The target is shikimate kinase from Helicobacter.

Target sequence: MSATKIWLVGFMGSGKSTLGALLAEKLNWGFLDADVAISQEIGMDIEAIFSQYGQDYFRQLEGGLITRISQHPTPLVIATGGGMPIFHPLKGLGEIIYLHVGFEVILERLEQDNNPRPLFENPAQLHALYTQRHPLYARMATHTINANQHLPQVLNQLLGLVSNIHKN

Starting minibinder: MEETIDSYGFSEKELEFILRSLSALFWFSPLAPKLEEVAKKQEGKSAKEQILILFSALREWIKKRGLSKGFEKFFRSFLDFFKKVFSQ

Predicted complex (target, then binder):
């Protein structure tokens, strides 16, 4: 079971989707962005789902997706939404890799990424959320990677980690 | 849709990875029961043709739900994402 799923967890701006796709390509595995999958399931972007149906509905969609992924043996790298590992237990469903990025680096990346989030406009609230979630991600993860470095260096760390896992 | 995909200039290897990722999206969606029908249409086709078949199936699914404008945004965003990935 763990040999067929790699779940990337981490705060928004940690590079889960880009690093996940790069990792999957190198492994010759499938790649799935969980928020993209949910958005396509409903035909709406994530903000619209929250606005029109609420957070509880979105968390139910996440739960359904996790169940479907865990029941299928296809090797897959999953980029999780920031809340997915907070509201849903992932332990036992595969390798869970926390892409740990410091808050200041998160802020820098989010400001350069023209992809606004509800908390992006208020750094104090974003910092509070980061502080709340960091220990939760760390507890959920089977492995933690220092993702403060540039993309090629972080990808090399990920590849080395995954290679060591699969040797055993 | 084909003209748009062609404008991105993806190599055959890149199209194969896109196909694998788009197929995963179908496996884990409400469209999974229709995968046998889609797979029959995909037999013997190039990666680009198979991608077009999957996008067409998704467009019809979204259209039946009255959300047709959601497909256009997804289609472009999906391709833009992989263009960015392959430029790394």

Every structure and outcome here is computed rather than measured, with effects on binding inferred from how the interface rates in a predicted complex.

## Round 1: Val85 to Trp

Val85, in binder helix 5, rests against the target's Ala21 and Leu22. Replacing it with Trp is predicted to destabilize the complex severely, and the binder can no longer be placed with confidence. An indole is probably too large for a spot so close to the target helix. The template, meaning the best design so far, remains the starting sequence.

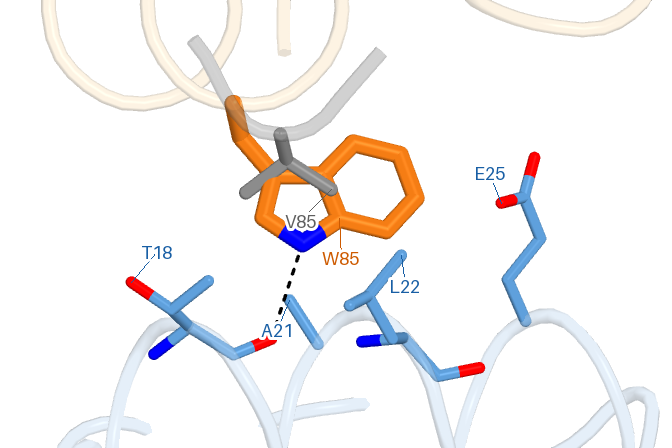
Val85 to Trp, with the old side chain in gray, the new one in orange, and target Thr18, Ala21, Leu22 and Glu25 in blue. In every panel, a dashed line is a polar contact in that particular model; the text counts only contacts that most of the models share.

## Round 2: Phe74 to Asp

Binder Phe74, also in helix 5, lies against target Val36 and Gln40. With Asp here, predicted binding is essentially unchanged. Asp makes no consistent contact, while binder Arg20, Trp27 and Phe28 pick up target Trp29, Pro73 and Leu65, respectively. Those gains may offset the loss, or the ring may contribute little. The template keeps Phe74.

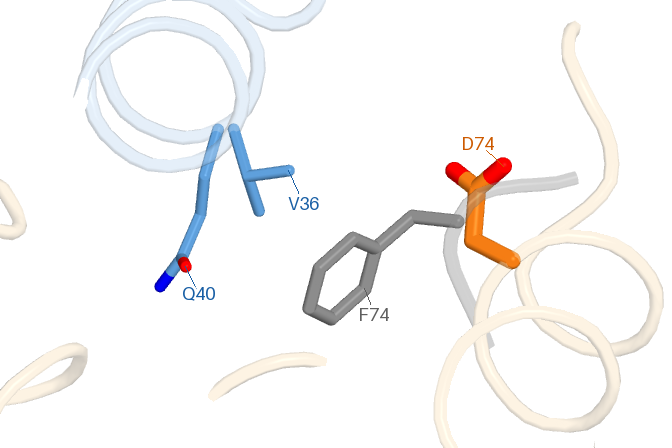
Phe74 to Asp beside target Val36 and Gln40.

## Round 3: Phe17 to Tyr

In binder helix 2, Phe17 covers Ala21, Ala24 and Glu25 on a target helix. The substitution to Tyr is computed to be unfavorable and is dropped. Tyr still meets Ala24 and Glu25, but its contact with Ala21 becomes a backbone hydrogen bond. Partly burying the hydroxyl may cost more than that bond returns.

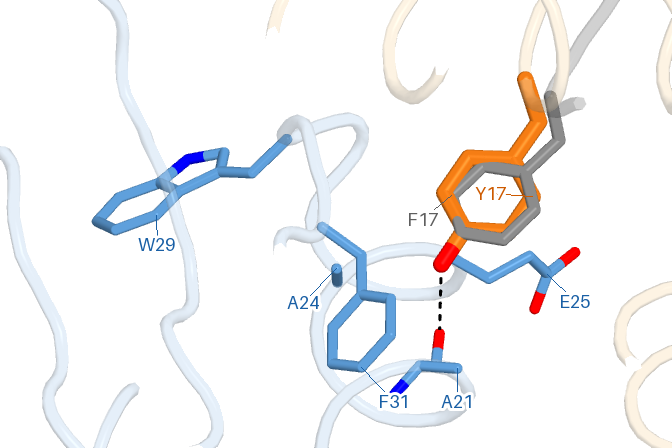
Phe17 to Tyr with target Ala21, Ala24, Glu25, Trp29 and Phe31.

## Round 4: Phe82 to Tyr

Phe82, in binder helix 5, only grazes target Phe31. Predicted binding is stronger with Tyr, which joins the template. The new ring is just as marginal a contact, but binder Ser21 now settles against Phe31. The benefit may come indirectly from a shift in the binder's helices, though the contacts do not establish that.

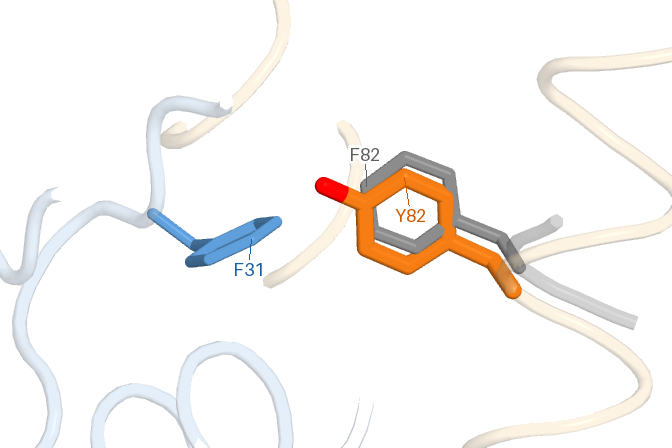
Phe82 to Tyr near target Phe31.

## Round 5: Phe28 to Val

Binder Phe28, in helix 2, sits among target Arg68, Ile69, His72 and Leu76, with its backbone hydrogen-bonded to Arg68. Val is predicted to stabilize the complex and is carried forward.

It retains the hydrogen bond and the contacts with Arg68 and Ile69, and also reaches target Leu32 and Leu65. Binder Ala24 takes over His72 and Leu76, and binder Trp27 gains target Gln71, although binder Leu25 loses target Val36. The smaller side chain probably lets helix 2 seat better on this hydrophobic patch.

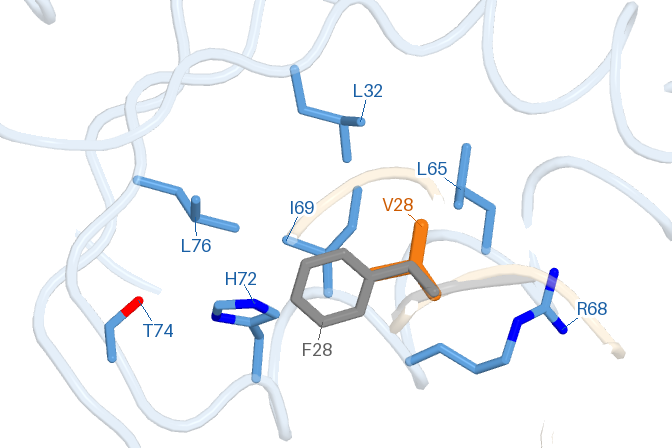
Phe28 to Val among target Leu32, Leu65, Arg68, Ile69, His72 and Leu76.

## Round 6: Arg20 to Ser and Trp61 to Asn

Arg20, in binder helix 2, touches target Asn28 and hydrogen-bonds to the backbone of target Trp29. Trp61, in binder helix 4, leans on target Glu41. Substituting both leaves predicted binding about where it was, and neither change is kept.

Ser20 only brushes target Trp29 and Gly30, and Asn61 has no lasting partner. Binder Phe86 gains target Glu25, while binder Phe17 loses target Phe31 and binder Arg65 loses its hydrogen bond to the target's Ile42 backbone. Neither large side chain appears essential.

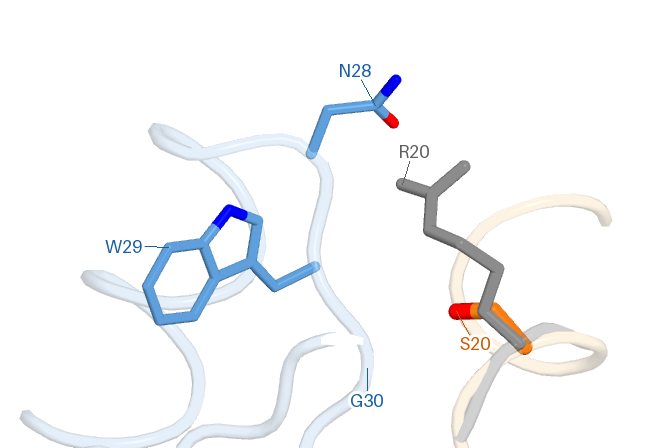
Arg20 to Ser beside target Asn28, Trp29 and Gly30.

## Round 7: Trp61 to Gln

Binder Trp61, which contacts target Glu41, now changes alone. Gln is computed to be neutral, so Trp stays. The new side chain just skims target Gln40, and binder Pro30 gains a contact with target Arg68. As in the previous round, the indole seems to add little.

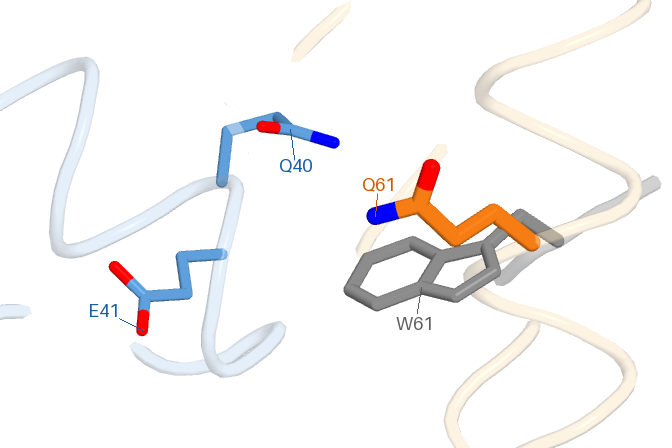
Trp61 to Gln near target Gln40 and Glu41.

## Round 8: Lys73 to Asp

Lys73, in binder helix 5, forms a salt bridge with Asp45 in a target loop. Reversing the charge has no appreciable effect on predicted binding, and the template is unaltered. The bridge disappears with nothing to replace it. Salt bridges exposed to water often contribute little net energy, which may be the case here.

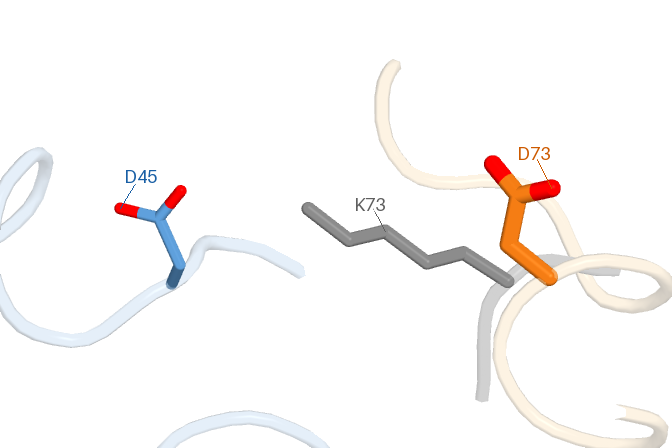
Lys73 to Asp with target Asp45.

## Round 9: Ile18 to Leu and Pro30 to Gly

Binder Ile18, in helix 2, has no regular target contact, while Pro30, in the following loop, rests on target Glu41. The pair is predicted to neither stabilize nor destabilize the complex and is not retained. Leu18 stays off the interface, Gly30 lightly touches target Arg68, and binder Arg65 loses a hydrogen bond to the Glu41 backbone. The loop apparently can do without proline's rigidity.

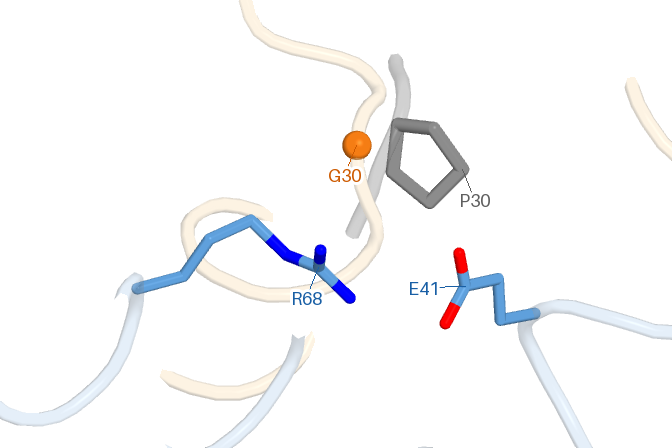
Pro30 to Gly near target Glu41 and Arg68.

## Round 10: Leu67 to Phe

Leu67, in binder helix 5, makes only glancing contact with target Ile42 and Gly43. Predicted binding is much the same with Phe, so Leu remains. The ring engages those residues no better, and binder Arg65 again loses its bond to the target's Glu41 backbone. This position is probably too peripheral for extra bulk to help.

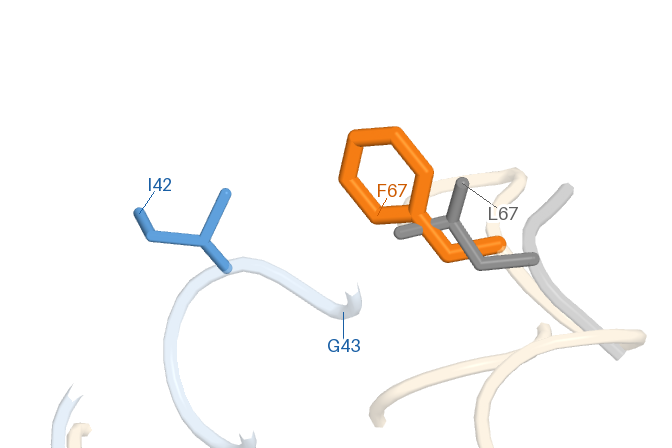
Leu67 to Phe beside target Ile42 and Gly43.

## Round 11: Ser21 to Asn and Trp27 to Phe

Both positions are in binder helix 2. Ser21 touches Phe31 on a target strand and hydrogen-bonds to its backbone, while Trp27 lies over target Gln71, His72 and Pro73. Together the substitutions are computed to make little difference, and neither is adopted.

Asn and Phe each reproduce the old contacts, which likely explains the tolerance. Elsewhere, binder Arg20 gains a hydrogen bond to target Asn28 and binder Phe86 meets target Glu25, while binder Phe17 and Ala24 lose target Phe31 and Leu76, respectively.

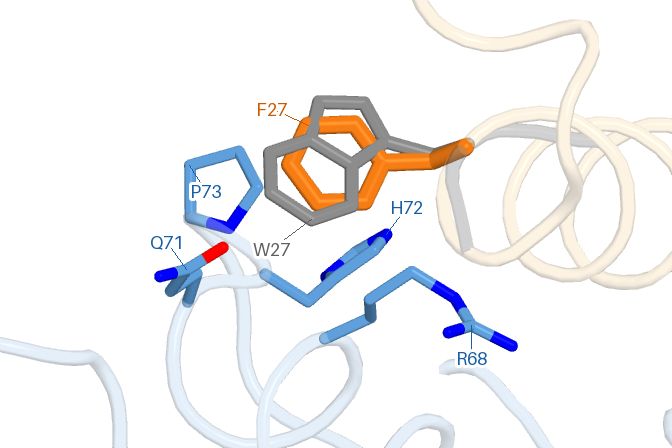
Trp27 to Phe with target Arg68, Gln71, His72 and Pro73.

## Round 12: Val85 to Ile

This substitution adds one carbon to binder Val85, next to target Ala21 and Leu22. Predicted binding holds steady, and Val is retained. Ile keeps both contacts and adds target Thr18, while binder Leu67 closes on target Gly43. The site seems to have room for a small extension, though not for Trp, and filling that room brings no clear benefit.

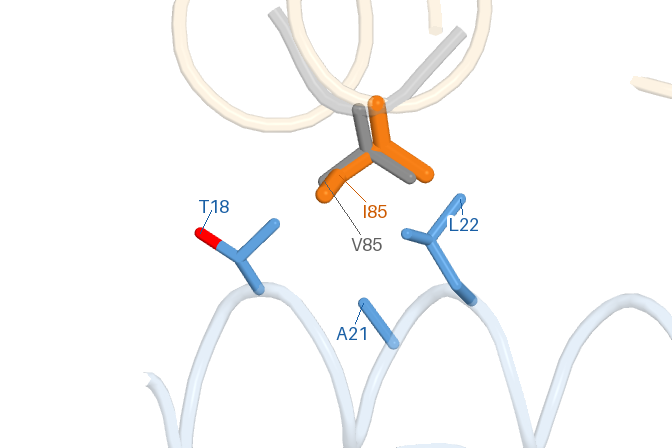
Val85 to Ile against target Thr18, Ala21 and Leu22.

## Round 13: Arg20 to Trp

In the template, binder Arg20 contacts target Asn28 and hydrogen-bonds to the backbone of target Trp29. Predicted binding is reduced with Trp, so Arg stays.

The indole lies against target Trp29, Gly30 and Thr74 without that bond. Binder Phe17 loses target Phe31, and binder Pro30 gains target Arg68. The Ser variant in round 6 also loses the bond and the Phe31 contact, at no net cost, so rigid bulk beside this loop is the likelier problem.

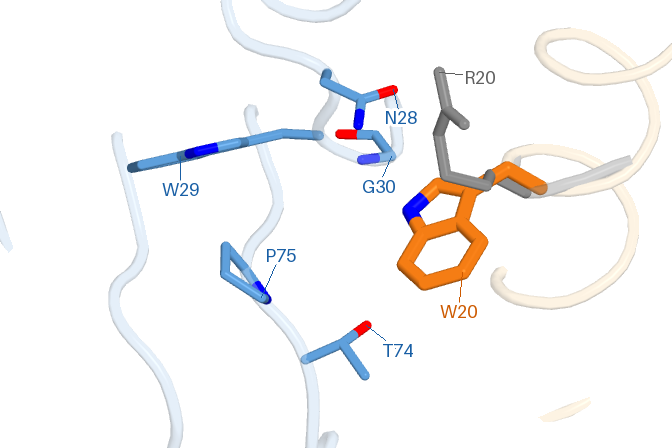
Arg20 to Trp with target Asn28, Trp29, Gly30, Thr74 and Pro75.

## Round 14: Phe17 to Ser and Phe86 to Ala

Binder Phe17 spans target Ala21, Ala24, Glu25 and Phe31, while Phe86, in binder helix 5, just reaches Glu25. Removing both rings is computed to be roughly neutral, and the template keeps them.

Ser17 has only a faint contact with Glu25, and Ala86 has none that persists. Binder Ala24 gains target Leu32, and binder Arg20 moves its hydrogen bond from target Trp29 to Asn28. These shifts do not fully explain why so much packing is dispensable. They do leave room for the idea that Tyr17 suffers from its added hydroxyl rather than from lost packing.

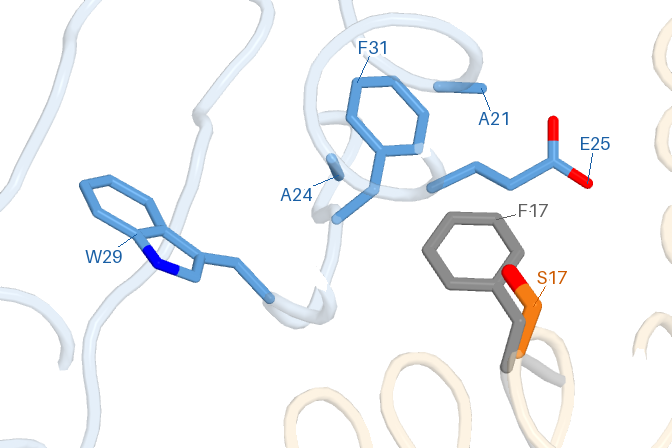
Phe17 to Ser with target Ala21, Ala24, Glu25, Trp29 and Phe31.

## Round 15: Trp27 to Tyr and Val85 to Ile

Binder Trp27 covers target Gln71, His72 and Pro73, and binder Val85 meets target Ala21 and Leu22. Predicted binding is effectively unchanged by the pair, which is not carried forward. Tyr preserves the ring contacts and adds a hydrogen bond to the Gln71 backbone, while Ile again reaches target Thr18. Position 27 appears to accept any of the three aromatics tried.

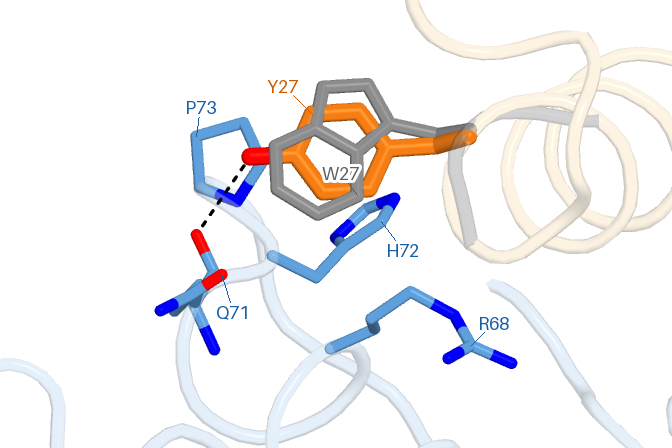
Trp27 to Tyr with target Arg68, Gln71, His72 and Pro73.

## Round 16: Leu58 to Phe and Ile62 to Tyr

In binder helix 4, Leu58 touches target Gln40, and Ile62 makes no sustained contact. The double substitution is computed to be favorable and becomes the template.

Phe58 stays on Gln40, and Tyr62 reaches both Gln40 and target Gly43. Binder Arg65 loses its hydrogen bonds to the backbone of target Glu41 and Ile42. Broader aromatic coverage near the end of this target helix may outweigh that loss, but neither substitution is tested alone, so the credit belongs to the pair.

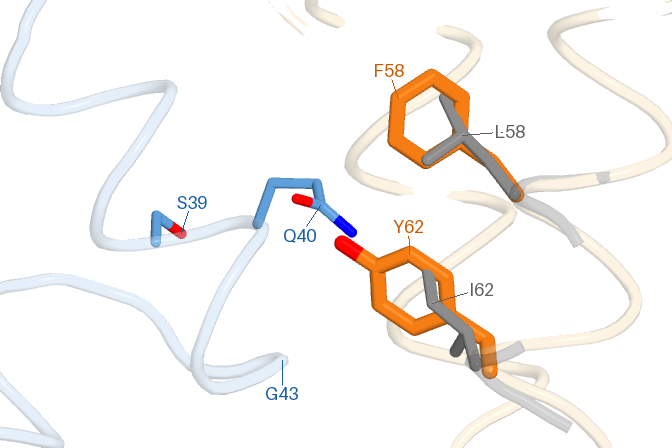
Leu58 to Phe and Ile62 to Tyr beside target Ser39, Gln40 and Gly43.

## What the predictions favor

The best design combines Phe28 to Val, Leu58 to Phe, Ile62 to Tyr and Phe82 to Tyr. Its predicted binding is much stronger than that of the starting design, and its interface is modelled with confidence.

Final sequence: MEETIDSYGFSEKELEFILRSLSALFWVSPLAPKLEEVAKKQEGKSAKEQILILFSAFREWYKKRGLSKGFEKFFRSFLDFYKKVFSQ

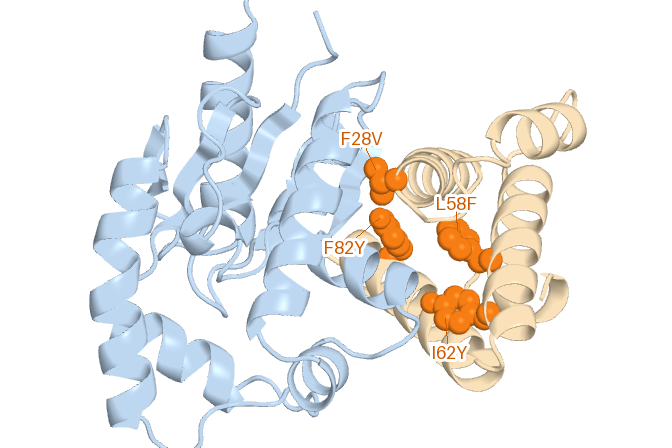
The final complex, with the target in pale blue, the binder in pale orange and the side chains that differ from the start as orange spheres.

Binder helix 2 carries much of the modelled interface. The predictions favor compact Val over Phe at position 28, facing target Leu32, Leu65 and Ile69, with binder Ala24 and Leu25 packing alongside. An aromatic at 27 suits target Gln71 through Pro73, and a small polar residue at 21 can hydrogen-bond to the backbone of target Phe31.

In binder helix 4, Phe58 and Tyr62 are favored together around target Gln40. In helix 5, the predictions prefer Tyr to Phe at 82 and accept Val or Ile at 85. Binder Phe81 contacts target Ser17, Thr18, Ala21 and Phe31, but it is never varied, so its importance is untested.

Binder positions 30, 61, 67, 73 and 74 tolerate the substitutions tried, and an extra contact or hydrogen bond does not by itself improve predicted binding. The substitutions to avoid are Tyr at 17, Trp at 20 and especially Trp at 85, each of which adds bulk where the binder already meets the target.